Designing a nanobody against nitrogen regulatory protein P-II 1

The target was nitrogen regulatory protein P-II 1, a small signalling protein that helps regulate nitrogen metabolism. Its site combined the start of a helix with neighbouring strands and loops, and offered both charged and hydrophobic side chains.

Target sequence: MKKIEAIIKPFKLDDVREALADINITGMTVTEVKGFGRQKGHTELYRGAEYMVDFLPKVKLEIVVGDELVERCVEAIMKTAQTGRIGDGKIFVFEVERVIRIRTGEEDEDAI

Starting nanobody: EVQLVESGGGLVQAGGSLRLSCVASGIIIRSNILAWYRQPPGNERDWVATIDDGKIYYADSVKGRFTVSRDNAKNTLYLQMNSLEPEDTATYYCWDDDINIWGQGTLVTVSS

Co-folded model of the target and the binder:
Amino acid sequence: MKKIEAIIKPFKLDDVREALADINITGMTVTEVKGFGRQKGHTELYRGAEYMVDFLPKVKLEIVVGDELVERCVEAIMKTAQTGRIGDGKIFVFEVERVIRIRTGEEDEDAI
Amino acid sequence: EVQLVESGGGLVQAGGSLRLSCVASGIIIRSNILAWYRQPPGNERDWVATIDDGKIYYADSVKGRFTVSRDNAKNTLYLQMNSLEPEDTATYYCWDDDINIWGQGTLVTVSS
């Protein structure tokens, strides 16, 4: 089992969700986050301090899938989230030791 | 110096319309990814709409009511807001995704 975590541009969320639904991935968690990355970092220094932190709006998408679906999910997310511009984000793939459905106590493949 | 300056905010009755403008200076916005965000009083900044190379994306809450356009000759991004609701009350911000620059915002108040 793998957890896929994707940090993407907010306006791409609907396209990514639809692409995952097309491969029957409908269980997902979405978090609004802020990312700090590559930018013109010294513009704020010339005008004082309170704009010194330039976090970018991003969305974090989390899904848990069987190992056989990982490559399909990664491809679907990458193709639909990319713009070719700086800040398209990243996909992280994590090993998951255990999954437990809170409602039923079902575990691992039965809980996803 | 690079700036985005929003205007066109104000007080409007529910069901009314407003047109916001975002004038860019010091950059040419023609091919940049541009967005509108809004911050309701006491809340975080929410994504509203994005224009990317002629493709326009909308948050579900504004689809069919809001329209984004860009006038390259005037270096200006627009947000046409129709059928306004009290829930649309917010400070509206223009954002250039390519260079991570925000405008200072324009306040829209929708009264019932």

Residues are numbered sequentially along each chain, with no antibody numbering scheme. All structures and outcomes here were computed, so they reflect predicted interfaces and not measured affinities.

At the start, the binder's I33, W47, T50 and Y57 surrounded the target's F11, while its Y37, W95 and W102 lay against the target's P57. Binder D97, D98 and K63 formed salt bridges with target K9, R85 and D14, respectively. Each candidate was built from the baseline, the best design up to that point.

1. The CDR1 changes S31→G, N32→R and I33→T scored far below the baseline. S31 had made a backbone hydrogen bond to the target's R85, N32 had grazed that arginine, and I33 had rested against target F11, T83 and R85. The candidate could not be placed reliably. A smaller residue at 33 or a positive charge near R85 might have been responsible, but the effects could not be separated.

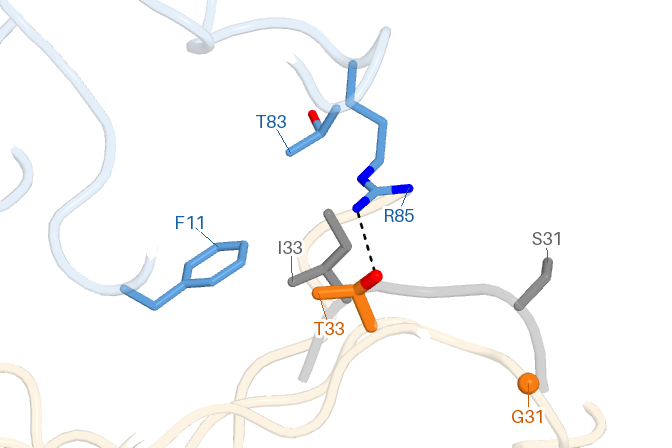
Binder changes I33→T and S31→G beside target F11, T83 and R85, with old side chains in gray, new ones in orange and target residues in blue. Only one of the repeated predictions is pictured each time, with dashes for its possible hydrogen bonds; the text follows the consensus of the predictions, so the two can differ.

2. With T50→N and D52→Y in CDR2 and D98→S in CDR3, the candidate scored below the baseline. N50 still touched the target's F11, and the larger Y52 packed against target F11, K12 and T83, but S98 gave up the salt bridge to target R85. The binder shifted, gaining contacts with target K34 and D15 while losing others with K12, R85 and P57. The lost charge pair may have outweighed the added packing.

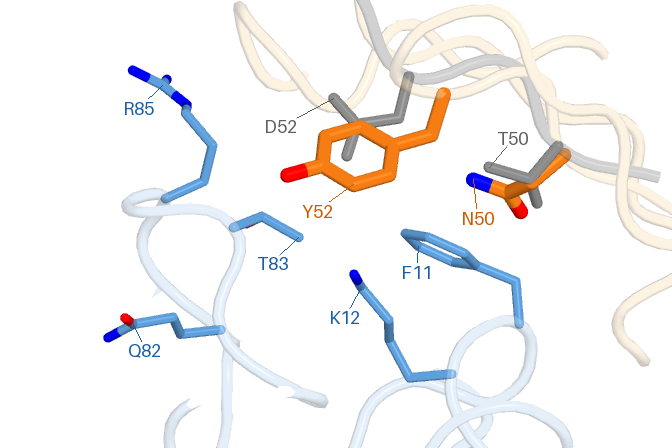
D52→Y and T50→N near target F11, K12, T83 and R85.

3. Y57→I, in CDR2, scored far below the baseline. The tyrosine had lain against the target's F11 and hydrogen-bonded to its K12, and with isoleucine no dependable binding mode emerged. Isoleucine is hydrophobic but has neither a flat ring nor a hydroxyl, so hydrophobicity alone seemed insufficient here.

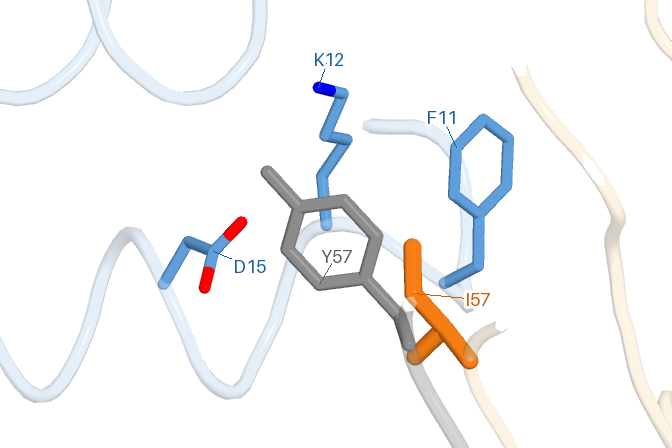
Y57→I beside target F11, K12 and D15.

4. On its own, the CDR3 change D98→N scored below the baseline. Asparagine still lay against the target's R85 but could not form the salt bridge, and the binder moved, taking its W95 off target P57. Since the two side chains are nearly the same shape, the result pointed to the value of a negative charge at 98.

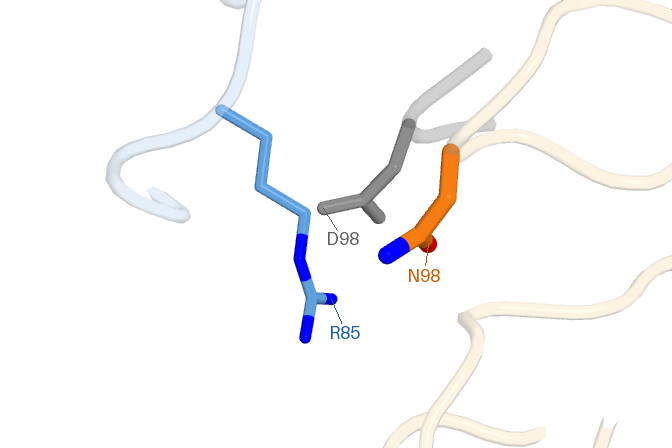
D98→N next to target R85.

5. Combining S31→G, T50→I and D97→S gave a candidate that scored far below the baseline. The original residues had bonded through the backbone to target R85, touched F11 and paired with K9, respectively. The new complex was too uncertain to interpret. Serine may have been too short to reach the lysine, though either other change could have contributed.

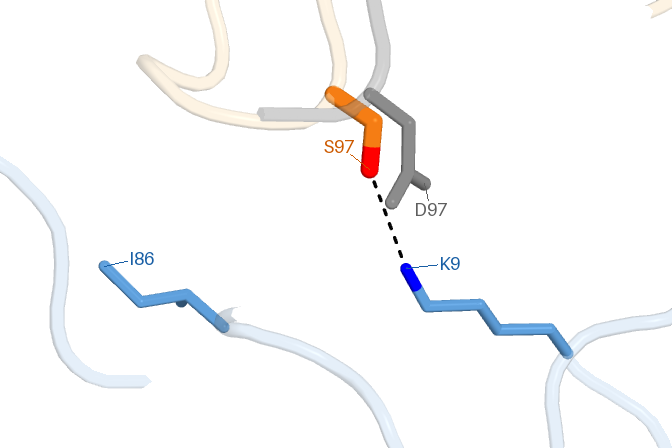
D97→S near target K9 and I86.

6. T50→V, in CDR2, scored about level with the baseline and was not kept. Valine is shaped like threonine and likewise packed against the target's F11, suggesting that the hydroxyl was dispensable. The binder did shift, losing the salt bridge from its K63 to target D14 and bringing its K55 near the like-charged target K12, at no clear net cost.

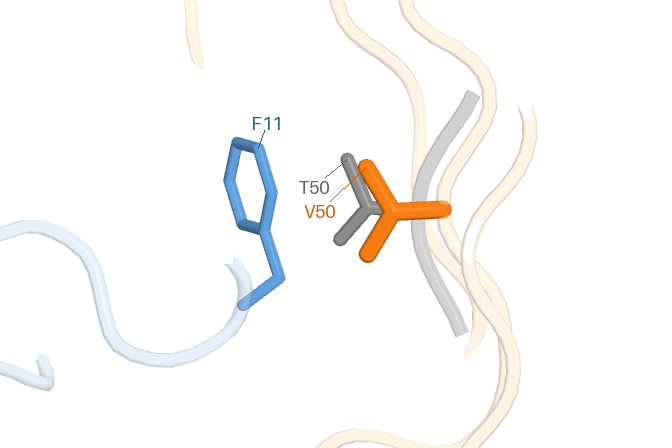
T50→V beside target F11.

7. Together, N32→G, Y57→L and D98→N scored far below the baseline. N32 had only brushed the target's R85, but the other changes removed the ring beside target F11 and the charge facing R85. The model found no convincing arrangement, in keeping with the single changes already tried at 57 and 98.

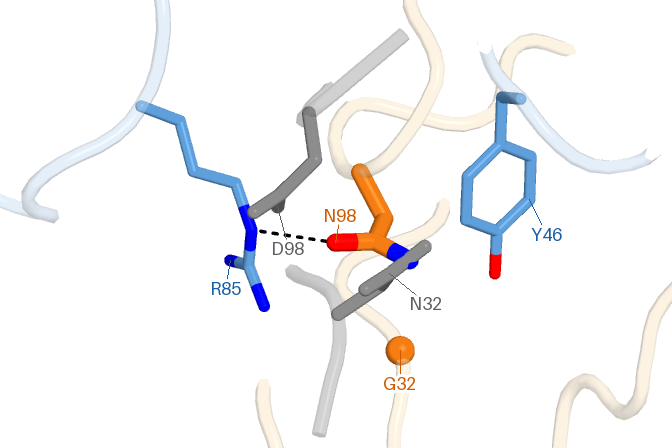
D98→N and N32→G with target Y46 and R85.

8. The single CDR1 change I33→E scored far below the baseline. Isoleucine had fitted among the target's F11, T83 and R85, and the glutamate version had no trustworthy placement. Although target K9 and R85 were nearby, burying a carboxylate against a phenyl ring probably cost more than those positive charges could repay.

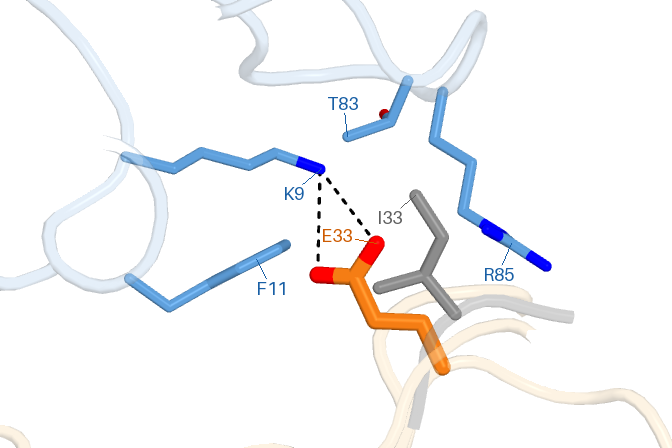
I33→E among target K9, F11, T83 and R85.

9. A candidate carrying T50→I, D52→S and D98→W scored far below the baseline. T50 had touched the target's F11, D52 had skimmed that region, and D98 had paired with target R85. No reliable complex was predicted. Trading the acid for a bulky, neutral ring was a plausible cause, although crowding at 50 was also possible.

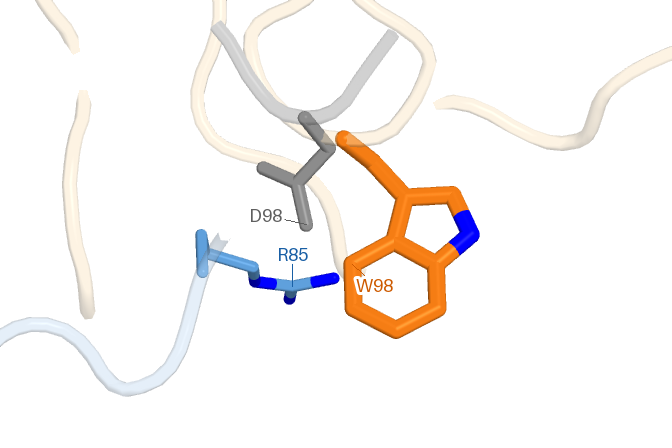
D98→W beside target R85.

10. S31→N and I33→Q in CDR1, with D97→N in CDR3, scored above the baseline. N31 kept the backbone hydrogen bond to the target's R85. Q33 still packed against target F11 and R85, and now also touched and hydrogen-bonded to K9. N97 exchanged the salt bridge for a hydrogen bond to target K9, bonded through its own backbone to Q39, and reached the backbone of I86. Binder D52 also settled against target T83, and binder W95 moved from target P57 to L56. Neutral amides, which both donate and accept hydrogen bonds, appeared to suit this region, though no one change could be credited. All three were carried into the new baseline.

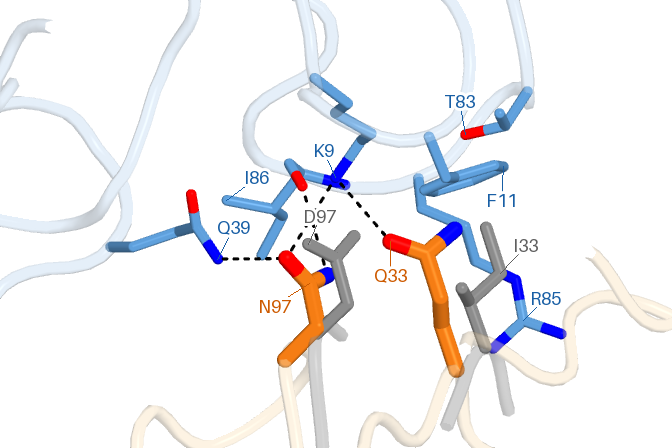
I33→Q and D97→N among target K9, F11, Q39, T83, R85 and I86.

11. R30→S, in CDR1, scored much the same as the baseline, which stayed in place. Neither residue made a lasting contact with the target, which probably explained why removing a long, charged side chain mattered so little.

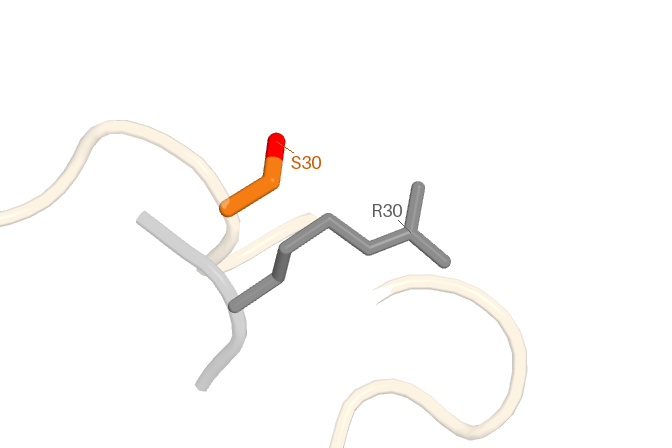
R30→S, with no target residue near enough to be drawn.

12. With Y57→E, the candidate scored far below the baseline. The tyrosine's contacts with target F11 and K12 gave way to an unresolved binding mode. Glutamate could in principle have paired with the lysine, but it offered no ring for F11 and may have been repelled by target D15.

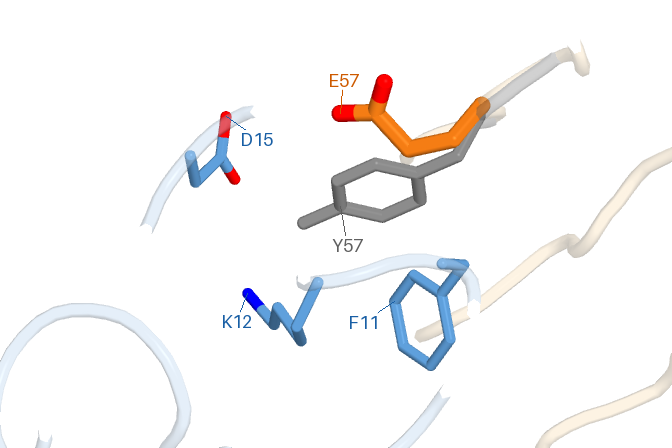
Y57→E near target F11, K12 and D15.

13. G26→F in CDR1, with D53→S and Y57→L in CDR2, scored far below the baseline. Binder G26 and D53 had made no consistent target contacts, whereas Y57 had engaged target F11 and K12. The candidate's position was uncertain. Loss of the tyrosine was the simplest explanation, though the other changes might have distorted their loops.

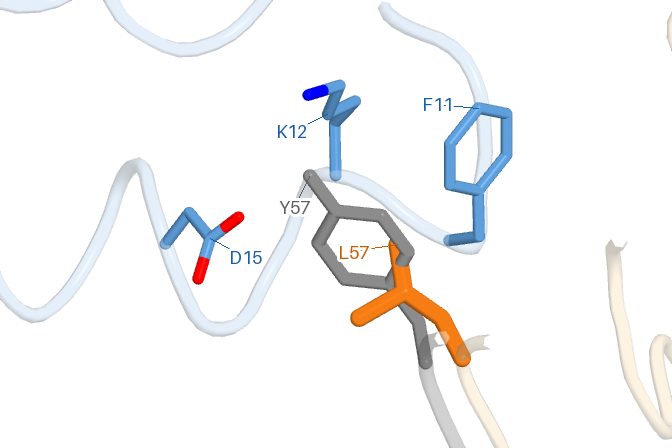
Y57→L beside target F11, K12 and D15.

14. The set Y57→G, N97→R and D98→F scored far below the baseline. It removed the ring beside the target's F11, the amide bonded to target K9 and I86, and the acid paired with target R85. No credible complex resulted. An arginine near K9 and R85 might also have added repulsion.

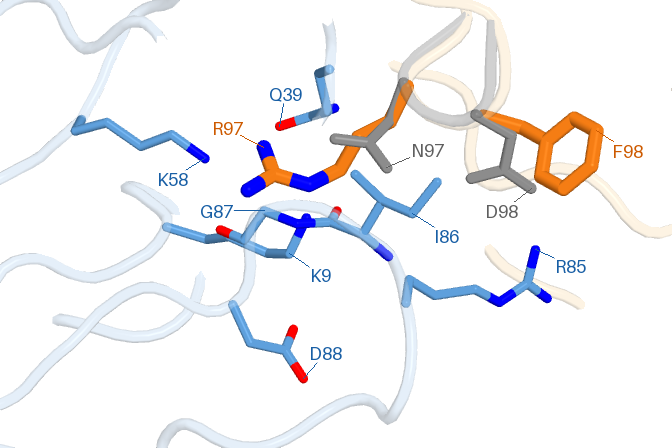
N97→R and D98→F laid onto the earlier design's pose, near target K9, Q39, R85 and I86.

15. When Q33→D, D52→Q and D98→Q were combined, the candidate scored far below the baseline. Q33 had engaged target K9, F11 and R85, D52 had rested on F11 and T83, and D98 had paired with R85. The new contacts could not be established. An acid at 33 and a neutral residue at 98 had each been unfavorable alone, so both were suspects.

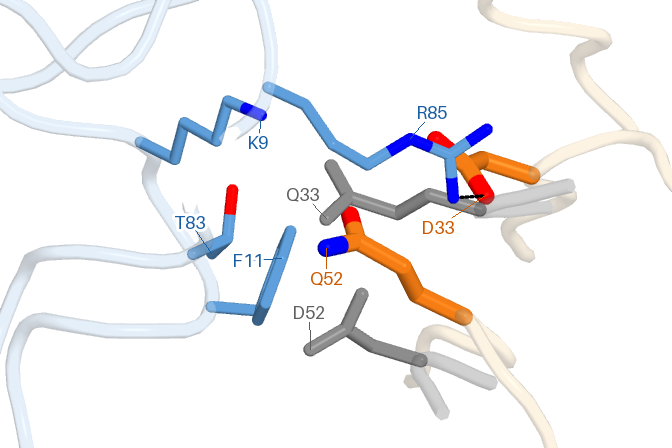
D52→Q and Q33→D near target K9, F11, T83 and R85.

16. N100→Q, in CDR3, scored above the baseline and replaced it. Asparagine had touched the target's L56, whereas glutamine, one methylene longer, packed against target I86. The binder shifted so that its framework residues E44 and R45 met target K34 and its W102 met target L56. Binder Q33 lost its packing on target K9, and the hydrogen bonds from Y57 to target K12 and N97 to target K9 disappeared. The extra reach and new framework contacts apparently outweighed these losses, which also suggested that Y57 mattered mainly for its ring.

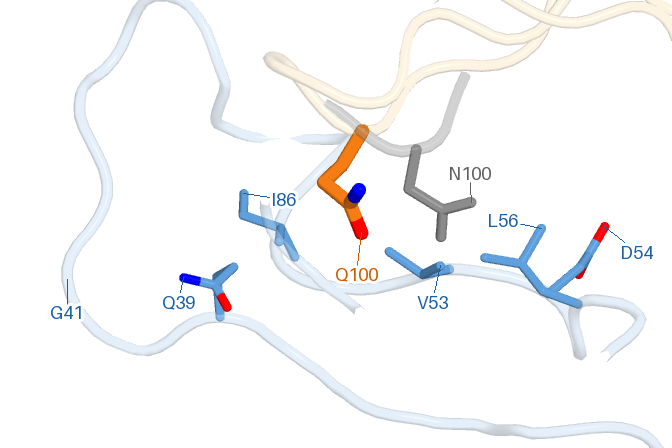
N100→Q among target Q39, V53, L56 and I86.

17. R30→S in CDR1, I56→L in CDR2, and D98→E and I99→T in CDR3 together scored above the baseline, and all were kept. Binder positions 30, 56 and 99 had no persistent target contacts before or after. E98 preserved the salt bridge to the target's R85 without the earlier packing, and binder Q33 again lay against target K9. The longer acid may have offered better geometry, but these small differences did not clearly explain the gain.

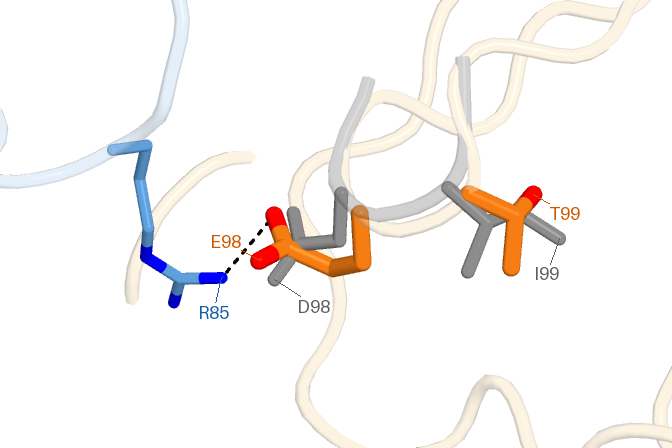
D98→E and I99→T near target R85, with the old binder laid onto the new pose.

18. T50→D in CDR2, with W95→I, N97→P and Q100→M in CDR3, scored far below the baseline. The original residues had touched target F11 and L56, bonded to the backbone of I86, and packed against I86, respectively. The model could not settle on a complex. A charge beside F11, a lost aromatic surface and a loop stiffened by proline were all possible causes.

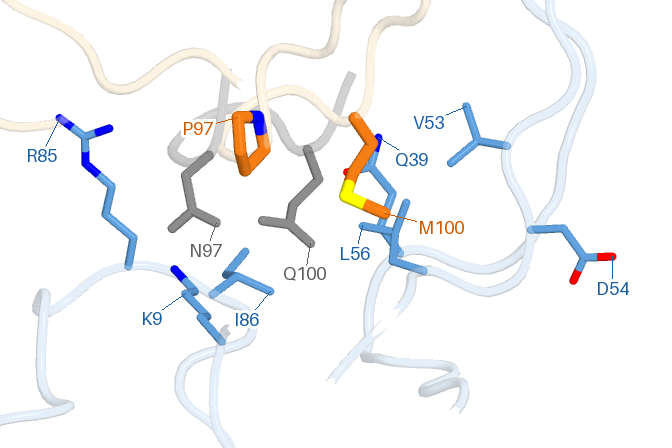
Q100→M and N97→P near target K9, Q39, L56 and I86.

The best design was candidate 17, which scored far above the starting nanobody and had a confidently predicted interface. It carried R30→S, S31→N, I33→Q, I56→L, D97→N, D98→E, I99→T and N100→Q.

Final sequence: EVQLVESGGGLVQAGGSLRLSCVASGIIISNNQLAWYRQPPGNERDWVATIDDGKLYYADSVKGRFTVSRDNAKNTLYLQMNSLEPEDTATYYCWDNETQIWGQGTLVTVSS

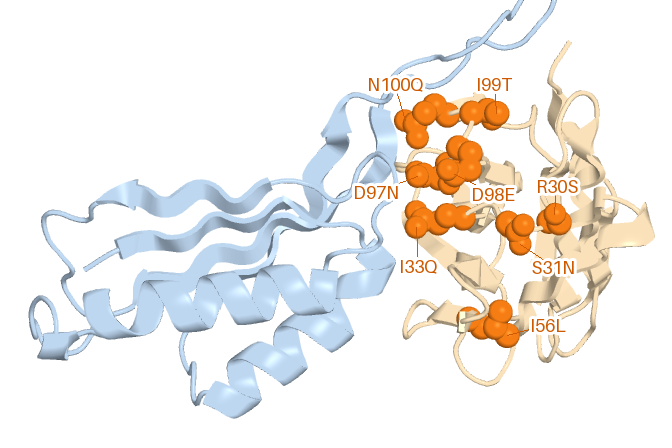
The whole final complex, with the target in pale blue, the binder in pale orange and side chains that differ from the start as orange spheres.

The predictions favored a binder that enclosed the target's F11 while engaging its K9, R85 and I86. Around F11, that meant tyrosine at binder position 57, a small neutral residue such as threonine or valine at 50, and an uncharged residue at 33, with glutamine also reaching target K9 and T83. In CDR3, the preferred design had asparagine at 97 for the backbone of target I86, an acid at 98 for target R85, and glutamine at 100 against I86. The aromatic binder residues Y37, W47, W95 and W102 covered hydrophobic patches, and binder E44 and K63 paired with target K34 and D14, although none of these was tested alone. The predictions argued against replacing Y57 with a non-aromatic residue, placing an acid at 33, or removing the negative charge at 98.